# An antibody Fv against a DUF3081 domain-containing protein

The binder covers a patch of a DUF3081 domain-containing protein made of strands, adjoining loops and a short stretch of helix. Acidic side chains lie there among aromatic and aliphatic ones. Every structure and binding outcome here is computed rather than measured.

The target sequence: MKSKTYDIINQLLLEYETGVRKNDDITIHEVIGLHEEKGVIFGALEVEYNDYCYLIHFEIGNRWVFPSKNDIKEIENTLFNIIDEEIKKHFKN

The starting VH and VL: VH: QVQLVQSGAEVKKPGASVKVSCKASGYTSPIFFLHWVRQAPGQGLEWIGKIFTAPGSTHFNQKFEDRATLTVDRSTSTVYMELSSLRSEDTAVYYCAKDRKKVLYYWGQGTTVTVSS VL: DIQMTQSPSSLSASVGDRVTITCRTSGNVYRLLAWYQQKPGKAPKLLIYNADDLADAVPSRFSGSGSGTDYTLTISSLQPEDFATYYCQHYLRSSRTFGGGTKVEIK

Numbering runs sequentially along each chain. Binder residues are marked VH or VL, and unmarked residues belong to the target. Each mutant is built on the running best and compared with it.

## 1. VH position 55

What is VH proline 55 to glutamine likely to do to binding? Likely enhance it, and this mutant becomes the running best.

The proline, in CDR-H2, rests against Leu55, whereas glutamine's amide hydrogen-bonds to Glu46. VH Tyr27 and VH Thr28 gain hydrogen bonds to the Asp51 backbone and Tyr52 respectively, while VL Asn50 loses its bond to Lys22. The benefit may therefore extend beyond the mutated site.

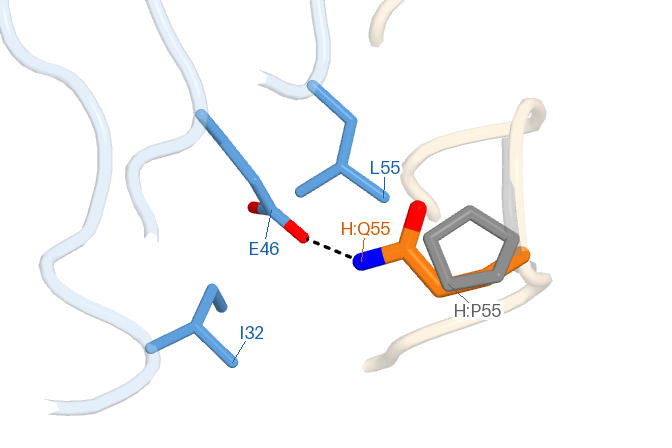
VH proline 55 to glutamine near Glu46 and Leu55, with the old side chain gray, the new one orange and target residues blue. Dashes in these pictures mark polar contacts in a single prediction; the text follows the consensus of the predictions, so the two can differ.

## 2. VH position 31

Is VH isoleucine 31 to asparagine worth pursuing? Not for binding, which is predicted to stay about the same, so the running best stands.

Isoleucine in CDR-H1 packs against Cys53, which asparagine only grazes. That hydrophobic contact seems to contribute little.

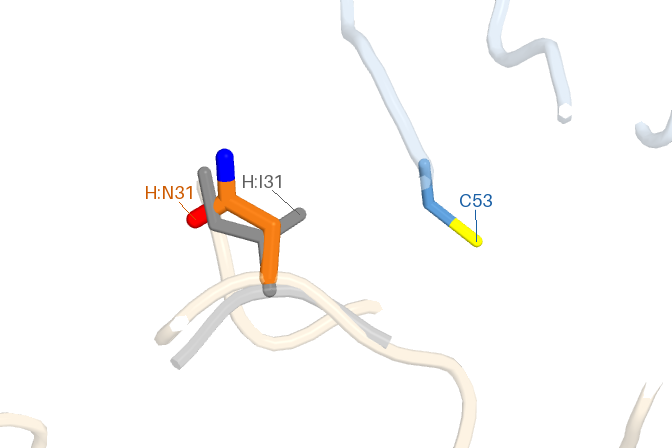
VH isoleucine 31 to asparagine beside Cys53.

## 3. VH position 29

How does VH serine 29 to lysine affect the thermodynamic favourability of binding? In the model it goes down, and we keep serine.

Both residues lie against Tyr52, so the added charge finds no partner. VH Tyr27 also loses its bond to the Asp51 backbone, which may explain the cost.

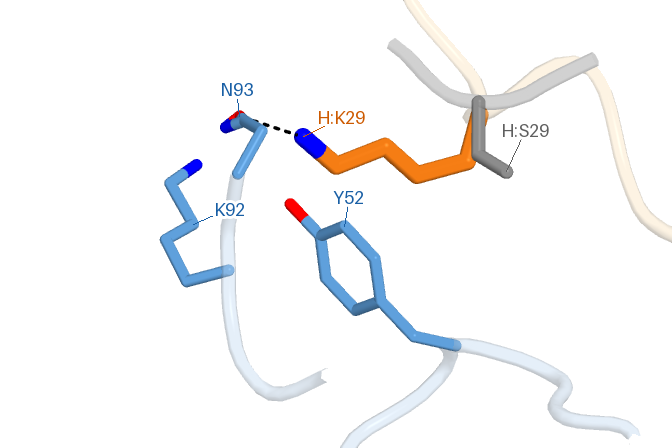
VH serine 29 to lysine, with Tyr52, Lys92 and Asn93.

## 4. VH positions 31 and 52

Is VH isoleucine 31 to methionine, with VH phenylalanine 52 to isoleucine, a gain or a loss? A predicted loss, so neither is kept.

Methionine trades packing on Cys53 for a backbone hydrogen bond to it and contact with Tyr52 and Tyr54. In CDR-H2, the phenylalanine ring spans Glu46, Cys53 and Tyr54, but isoleucine reaches only Glu46. The pose shifts and polar contacts rearrange, so we cannot apportion blame.

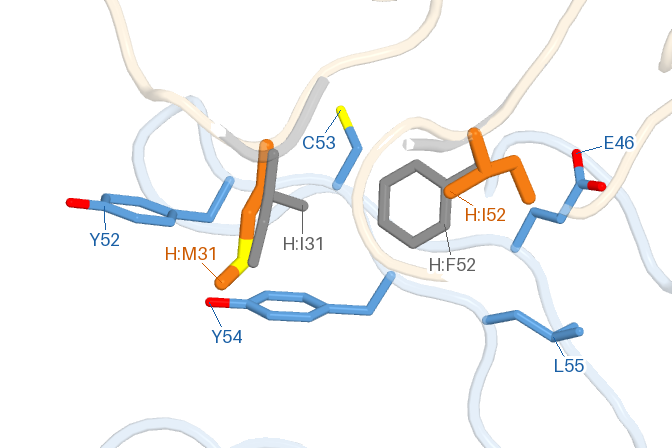
VH isoleucine 31 to methionine and phenylalanine 52 to isoleucine near Glu46, Cys53 and Tyr54, with the old binder laid onto the new pose.

## 5. VH position 102 and VL position 30

Does the Fv bind better with VH lysine 102 to alanine and VL tyrosine 30 to serine? No, the prediction is far worse, and we discard both.

The CDR-H3 lysine hydrogen-bonds to the backbone of Glu17 and Ile28 while lying along Thr27 and His29. The CDR-L1 tyrosine covers Val20. Such short replacements probably cannot reach these partners, but the mutant's placement is too uncertain to show its contacts.

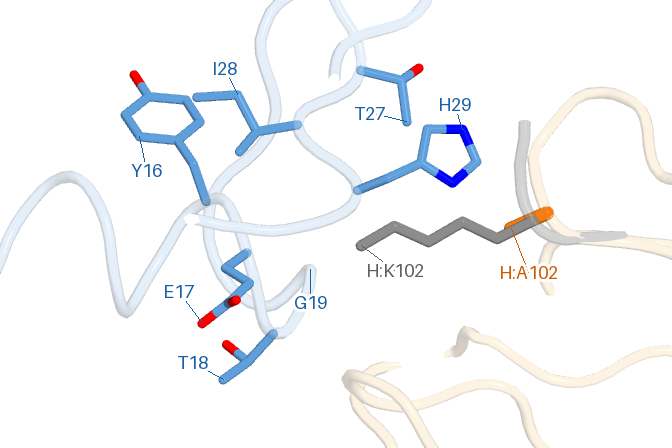
VH lysine 102 to alanine near Glu17, Thr27, Ile28 and His29, with the mutant laid onto the earlier pose.

## 6. VH position 33

What should we expect from VH phenylalanine 33 to isoleucine? Much weaker predicted binding, so phenylalanine stays.

The CDR-H1 ring touches His29, Glu46 and Cys53, and isoleucine retains only Cys53. VH Thr28 loses its bond to Tyr52, and VL Leu92 leaves Thr18. A side chain branched close to the backbone may fit poorly here.

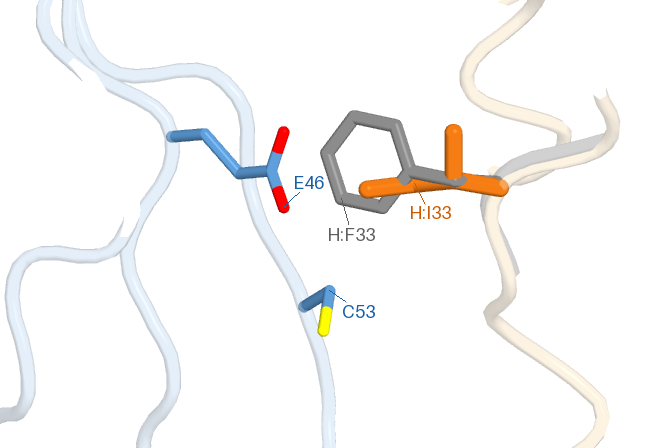
VH phenylalanine 33 to isoleucine near Glu46 and Cys53, with the old binder laid onto the new pose.

## 7. VH positions 29 and 54

Is VH serine 29 to phenylalanine, with VH alanine 54 to glutamate, worth pursuing? No, it is expected to bind worse, and the running best holds.

Phenylalanine meets Tyr52 as serine does. Glutamate hydrogen-bonds to the Leu55 backbone, where alanine has no lasting contact. These contacts do not explain the decline, though adding negative charge to an acidic surface might.

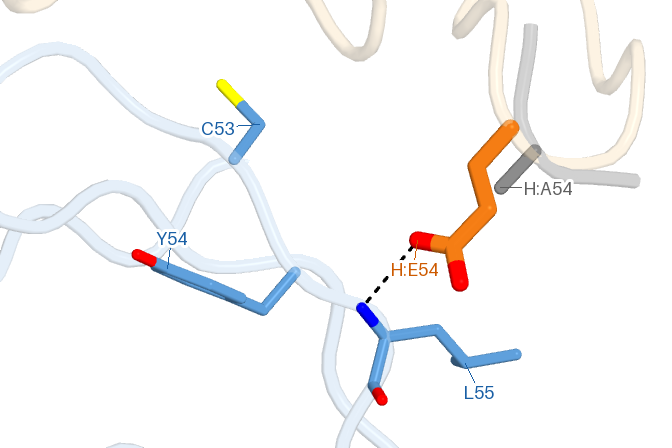
VH alanine 54 to glutamate beside Cys53, Tyr54 and Leu55.

## 8. VH positions 27 and 50

How does the favourability of binding respond to VH tyrosine 27 to asparagine plus VH lysine 50 to leucine? The computed favourability falls sharply, and both are dropped.

Asparagine gives up tyrosine's bond to the Asp51 backbone and merely brushes Tyr52. Leucine, being uncharged, cannot replace lysine's salt bridge with Glu30, and VH His59 stops packing there too. Leaving that carboxylate less well partnered is a plausible cost, though the mutations are not separated.

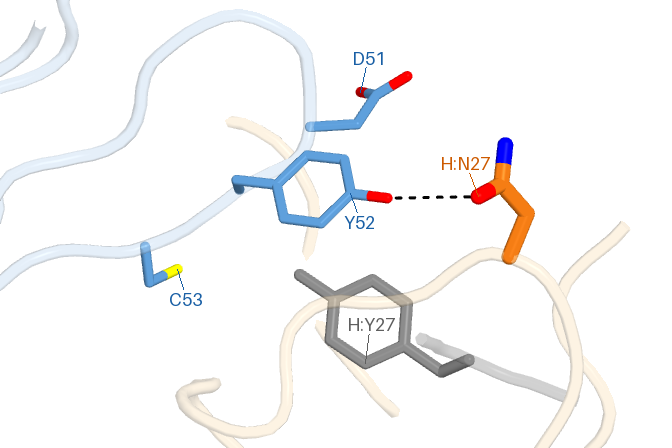
VH tyrosine 27 to asparagine near Asp51 and Tyr52.

## 9. VH position 100 and VL position 94

Would you call VH arginine 100 to histidine, with VL serine 94 to asparagine, a gain or a loss? A loss, by prediction, so we keep neither.

Arginine's salt bridge with Asp51 gives way to histidine hydrogen bonds with Glu48 and Asp51. In CDR-L3, serine's bond to Glu30 becomes a glancing contact. Histidine is mostly neutral, so both changes plausibly loosen the hold on acidic groups.

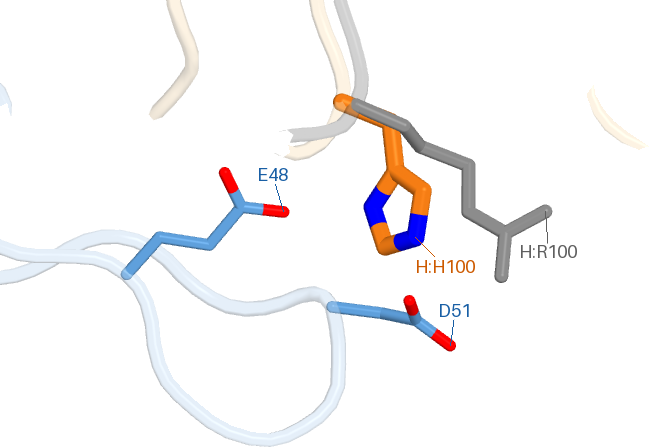
VH arginine 100 to histidine, with Glu48 and Asp51.

## 10. VH position 52

Does the Fv bind better with VH phenylalanine 52 to leucine? No, far worse in the model, and phenylalanine remains.

Leucine keeps Glu46 and Cys53 but exchanges Tyr54 for Leu55. VH Gln55 switches its bond from Glu46 to the Leu55 backbone, and distant VL Arg93 loses its backbone bond to Thr18. Hydrophobicity alone seems insufficient; the flat ring may help seat the whole Fv.

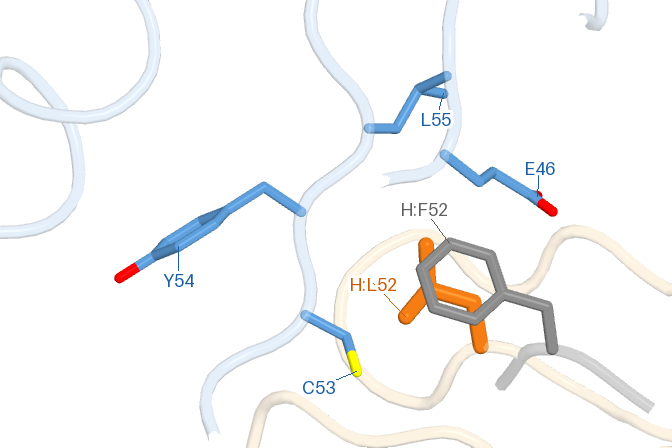
VH phenylalanine 52 to leucine among Glu46, Cys53, Tyr54 and Leu55.

## 11. VH positions 52 and 99

What are VH phenylalanine 52 to tyrosine and VH aspartate 99 to isoleucine likely to do to binding? Likely diminish it greatly, so neither is adopted.

Tyrosine adds a hydroxyl to the ring that covers Glu46, Cys53 and Tyr54. Isoleucine removes a negative charge near Glu48, which ought to relieve repulsion. Yet no reliable pose emerges. The hydroxyl may crowd the site, or the aspartate may support CDR-H3; we cannot tell.

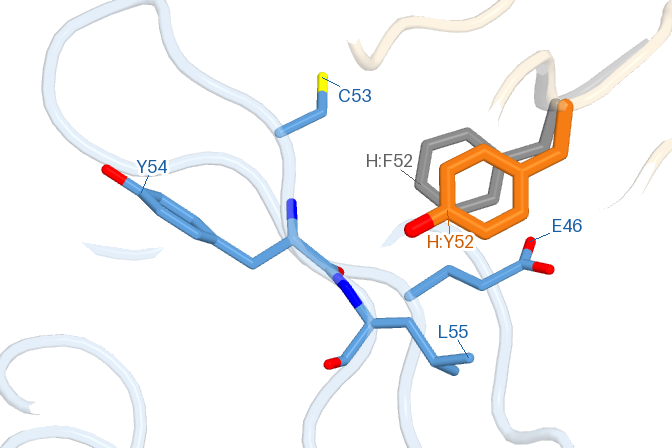
VH phenylalanine 52 to tyrosine near Glu46, Cys53 and Tyr54, with the mutant laid onto the earlier pose.

## 12. VH positions 31 and 33

Is VH isoleucine 31 to asparagine, with VH phenylalanine 33 to leucine, worth pursuing? Yes, it is predicted to bind better and becomes the running best.

Position 31 trades packing on Cys53 for a backbone hydrogen bond to it. Leucine keeps only His29 of the ring's partners, while VH Phe52 extends to His29 and Glu30. Asparagine alone changes little, so leucine probably matters, perhaps only in combination. Unlike isoleucine at 33, it retains His29.

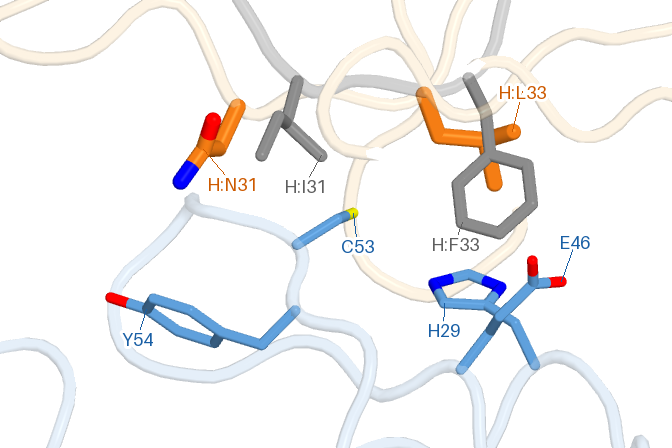
VH isoleucine 31 to asparagine and phenylalanine 33 to leucine, with His29, Glu46 and Cys53.

## 13. VH position 54

How is the favourability of binding affected by VH alanine 54 to proline? It goes up in the model, giving a new running best.

Alanine scarcely reaches Cys53, whereas proline sits against it. VH Phe52 returns to Tyr54 from His29 and Glu30, and VH Lys102 adds contact with Gly19. Proline's ring may both fill a gap and stiffen CDR-H2.

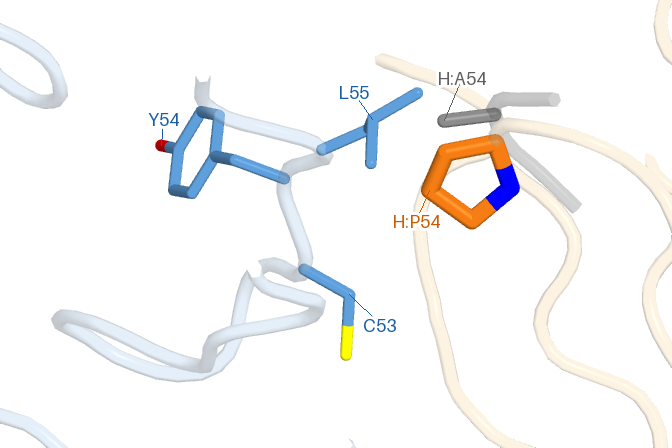
VH alanine 54 to proline beside Cys53, Tyr54 and Leu55.

## 14. VH position 52

Is VH phenylalanine 52 to histidine a gain or a loss? A computed loss, so the running best is unchanged.

Histidine hydrogen-bonds to Glu46 but lets go of Cys53 and Tyr54. Glu30 also loses its salt bridge with VH Lys50, its packing with VH His59 and its bond to VL Ser94. The smaller, polar ring apparently fails to support its neighbours.

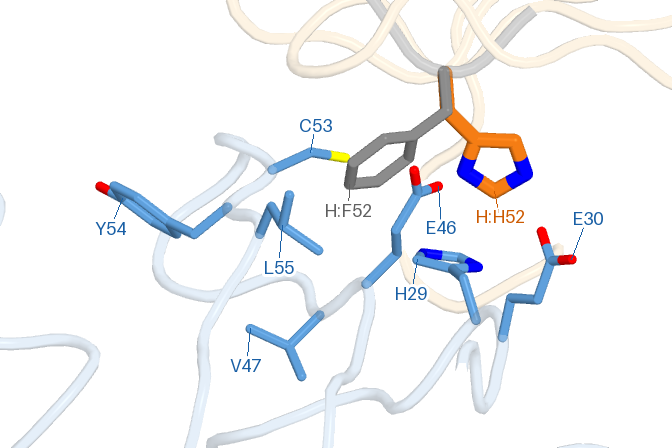
VH phenylalanine 52 to histidine, with Glu30, Glu46, Cys53 and Tyr54.

## 15. VH positions 29 and 55

Does the Fv bind better with VH serine 29 to lysine and VH glutamine 55 to isoleucine? Yes, the prediction improves, and both are carried forward.

Serine skims Tyr52, and lysine makes no steady contact. Isoleucine gives up glutamine's hydrogen bond to Glu46 but packs against both Glu46 and Leu55. VH Tyr27 bonds to the Asp51 backbone again. Isoleucine is the likelier contributor, since lysine alone does harm in an earlier background, but it is never tested separately.

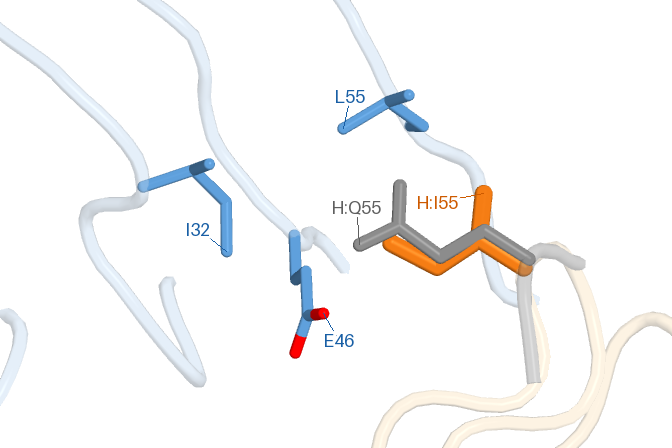
VH glutamine 55 to isoleucine near Glu46 and Leu55.

## What this target wants

Mutant 15 is the overall best, with a confidently modelled interface and far better predicted binding than the start. It carries VH Lys29, Asn31, Leu33, Pro54 and Ile55.

Its sequence: VH: QVQLVQSGAEVKKPGASVKVSCKASGYTKPNFLLHWVRQAPGQGLEWIGKIFTPIGSTHFNQKFEDRATLTVDRSTSTVYMELSSLRSEDTAVYYCAKDRKKVLYYWGQGTTVTVSS VL: DIQMTQSPSSLSASVGDRVTITCRTSGNVYRLLAWYQQKPGKAPKLLIYNADDLADAVPSRFSGSGSGTDYTLTISSLQPEDFATYYCQHYLRSSRTFGGGTKVEIK

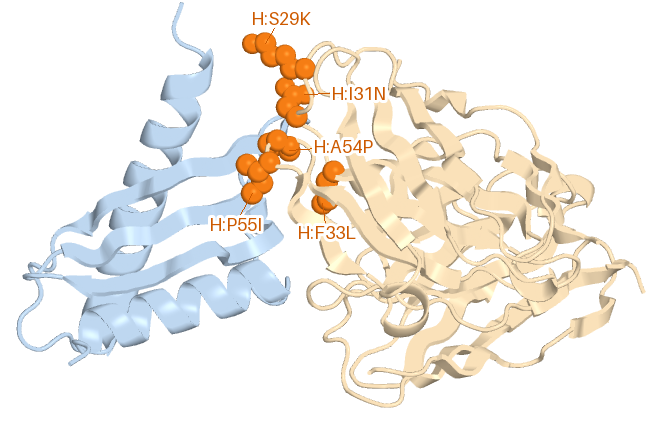
The final complex, with the target pale blue, the binder pale orange and side chains that differ from the start as orange spheres.

The predictions favor close, nonpolar packing over Glu46 and Cys53 to Leu55: phenylalanine at VH 52, proline at VH 54 and probably isoleucine at VH 55. Every mutant that replaces VH Phe52 fares worse. Nearby, they favor VH Leu33 against His29, paired with VH Asn31 bonding to the Cys53 backbone.

Around this core, they favor keeping VH Lys50 and VL Ser94 on Glu30, VH Arg100 on Asp51, VH Lys102 reaching the target backbone, and VH Tyr27 and VL Tyr30 on Tyr52 and Val20 respectively. That evidence comes from paired mutations, so individual shares are uncertain.

The changes to avoid, by prediction, are isoleucine at VH 33, aliphatic or polar replacements at VH 52, and stripping positive charges from this acidic surface. An extra hydrogen bond does not reliably make up for lost packing.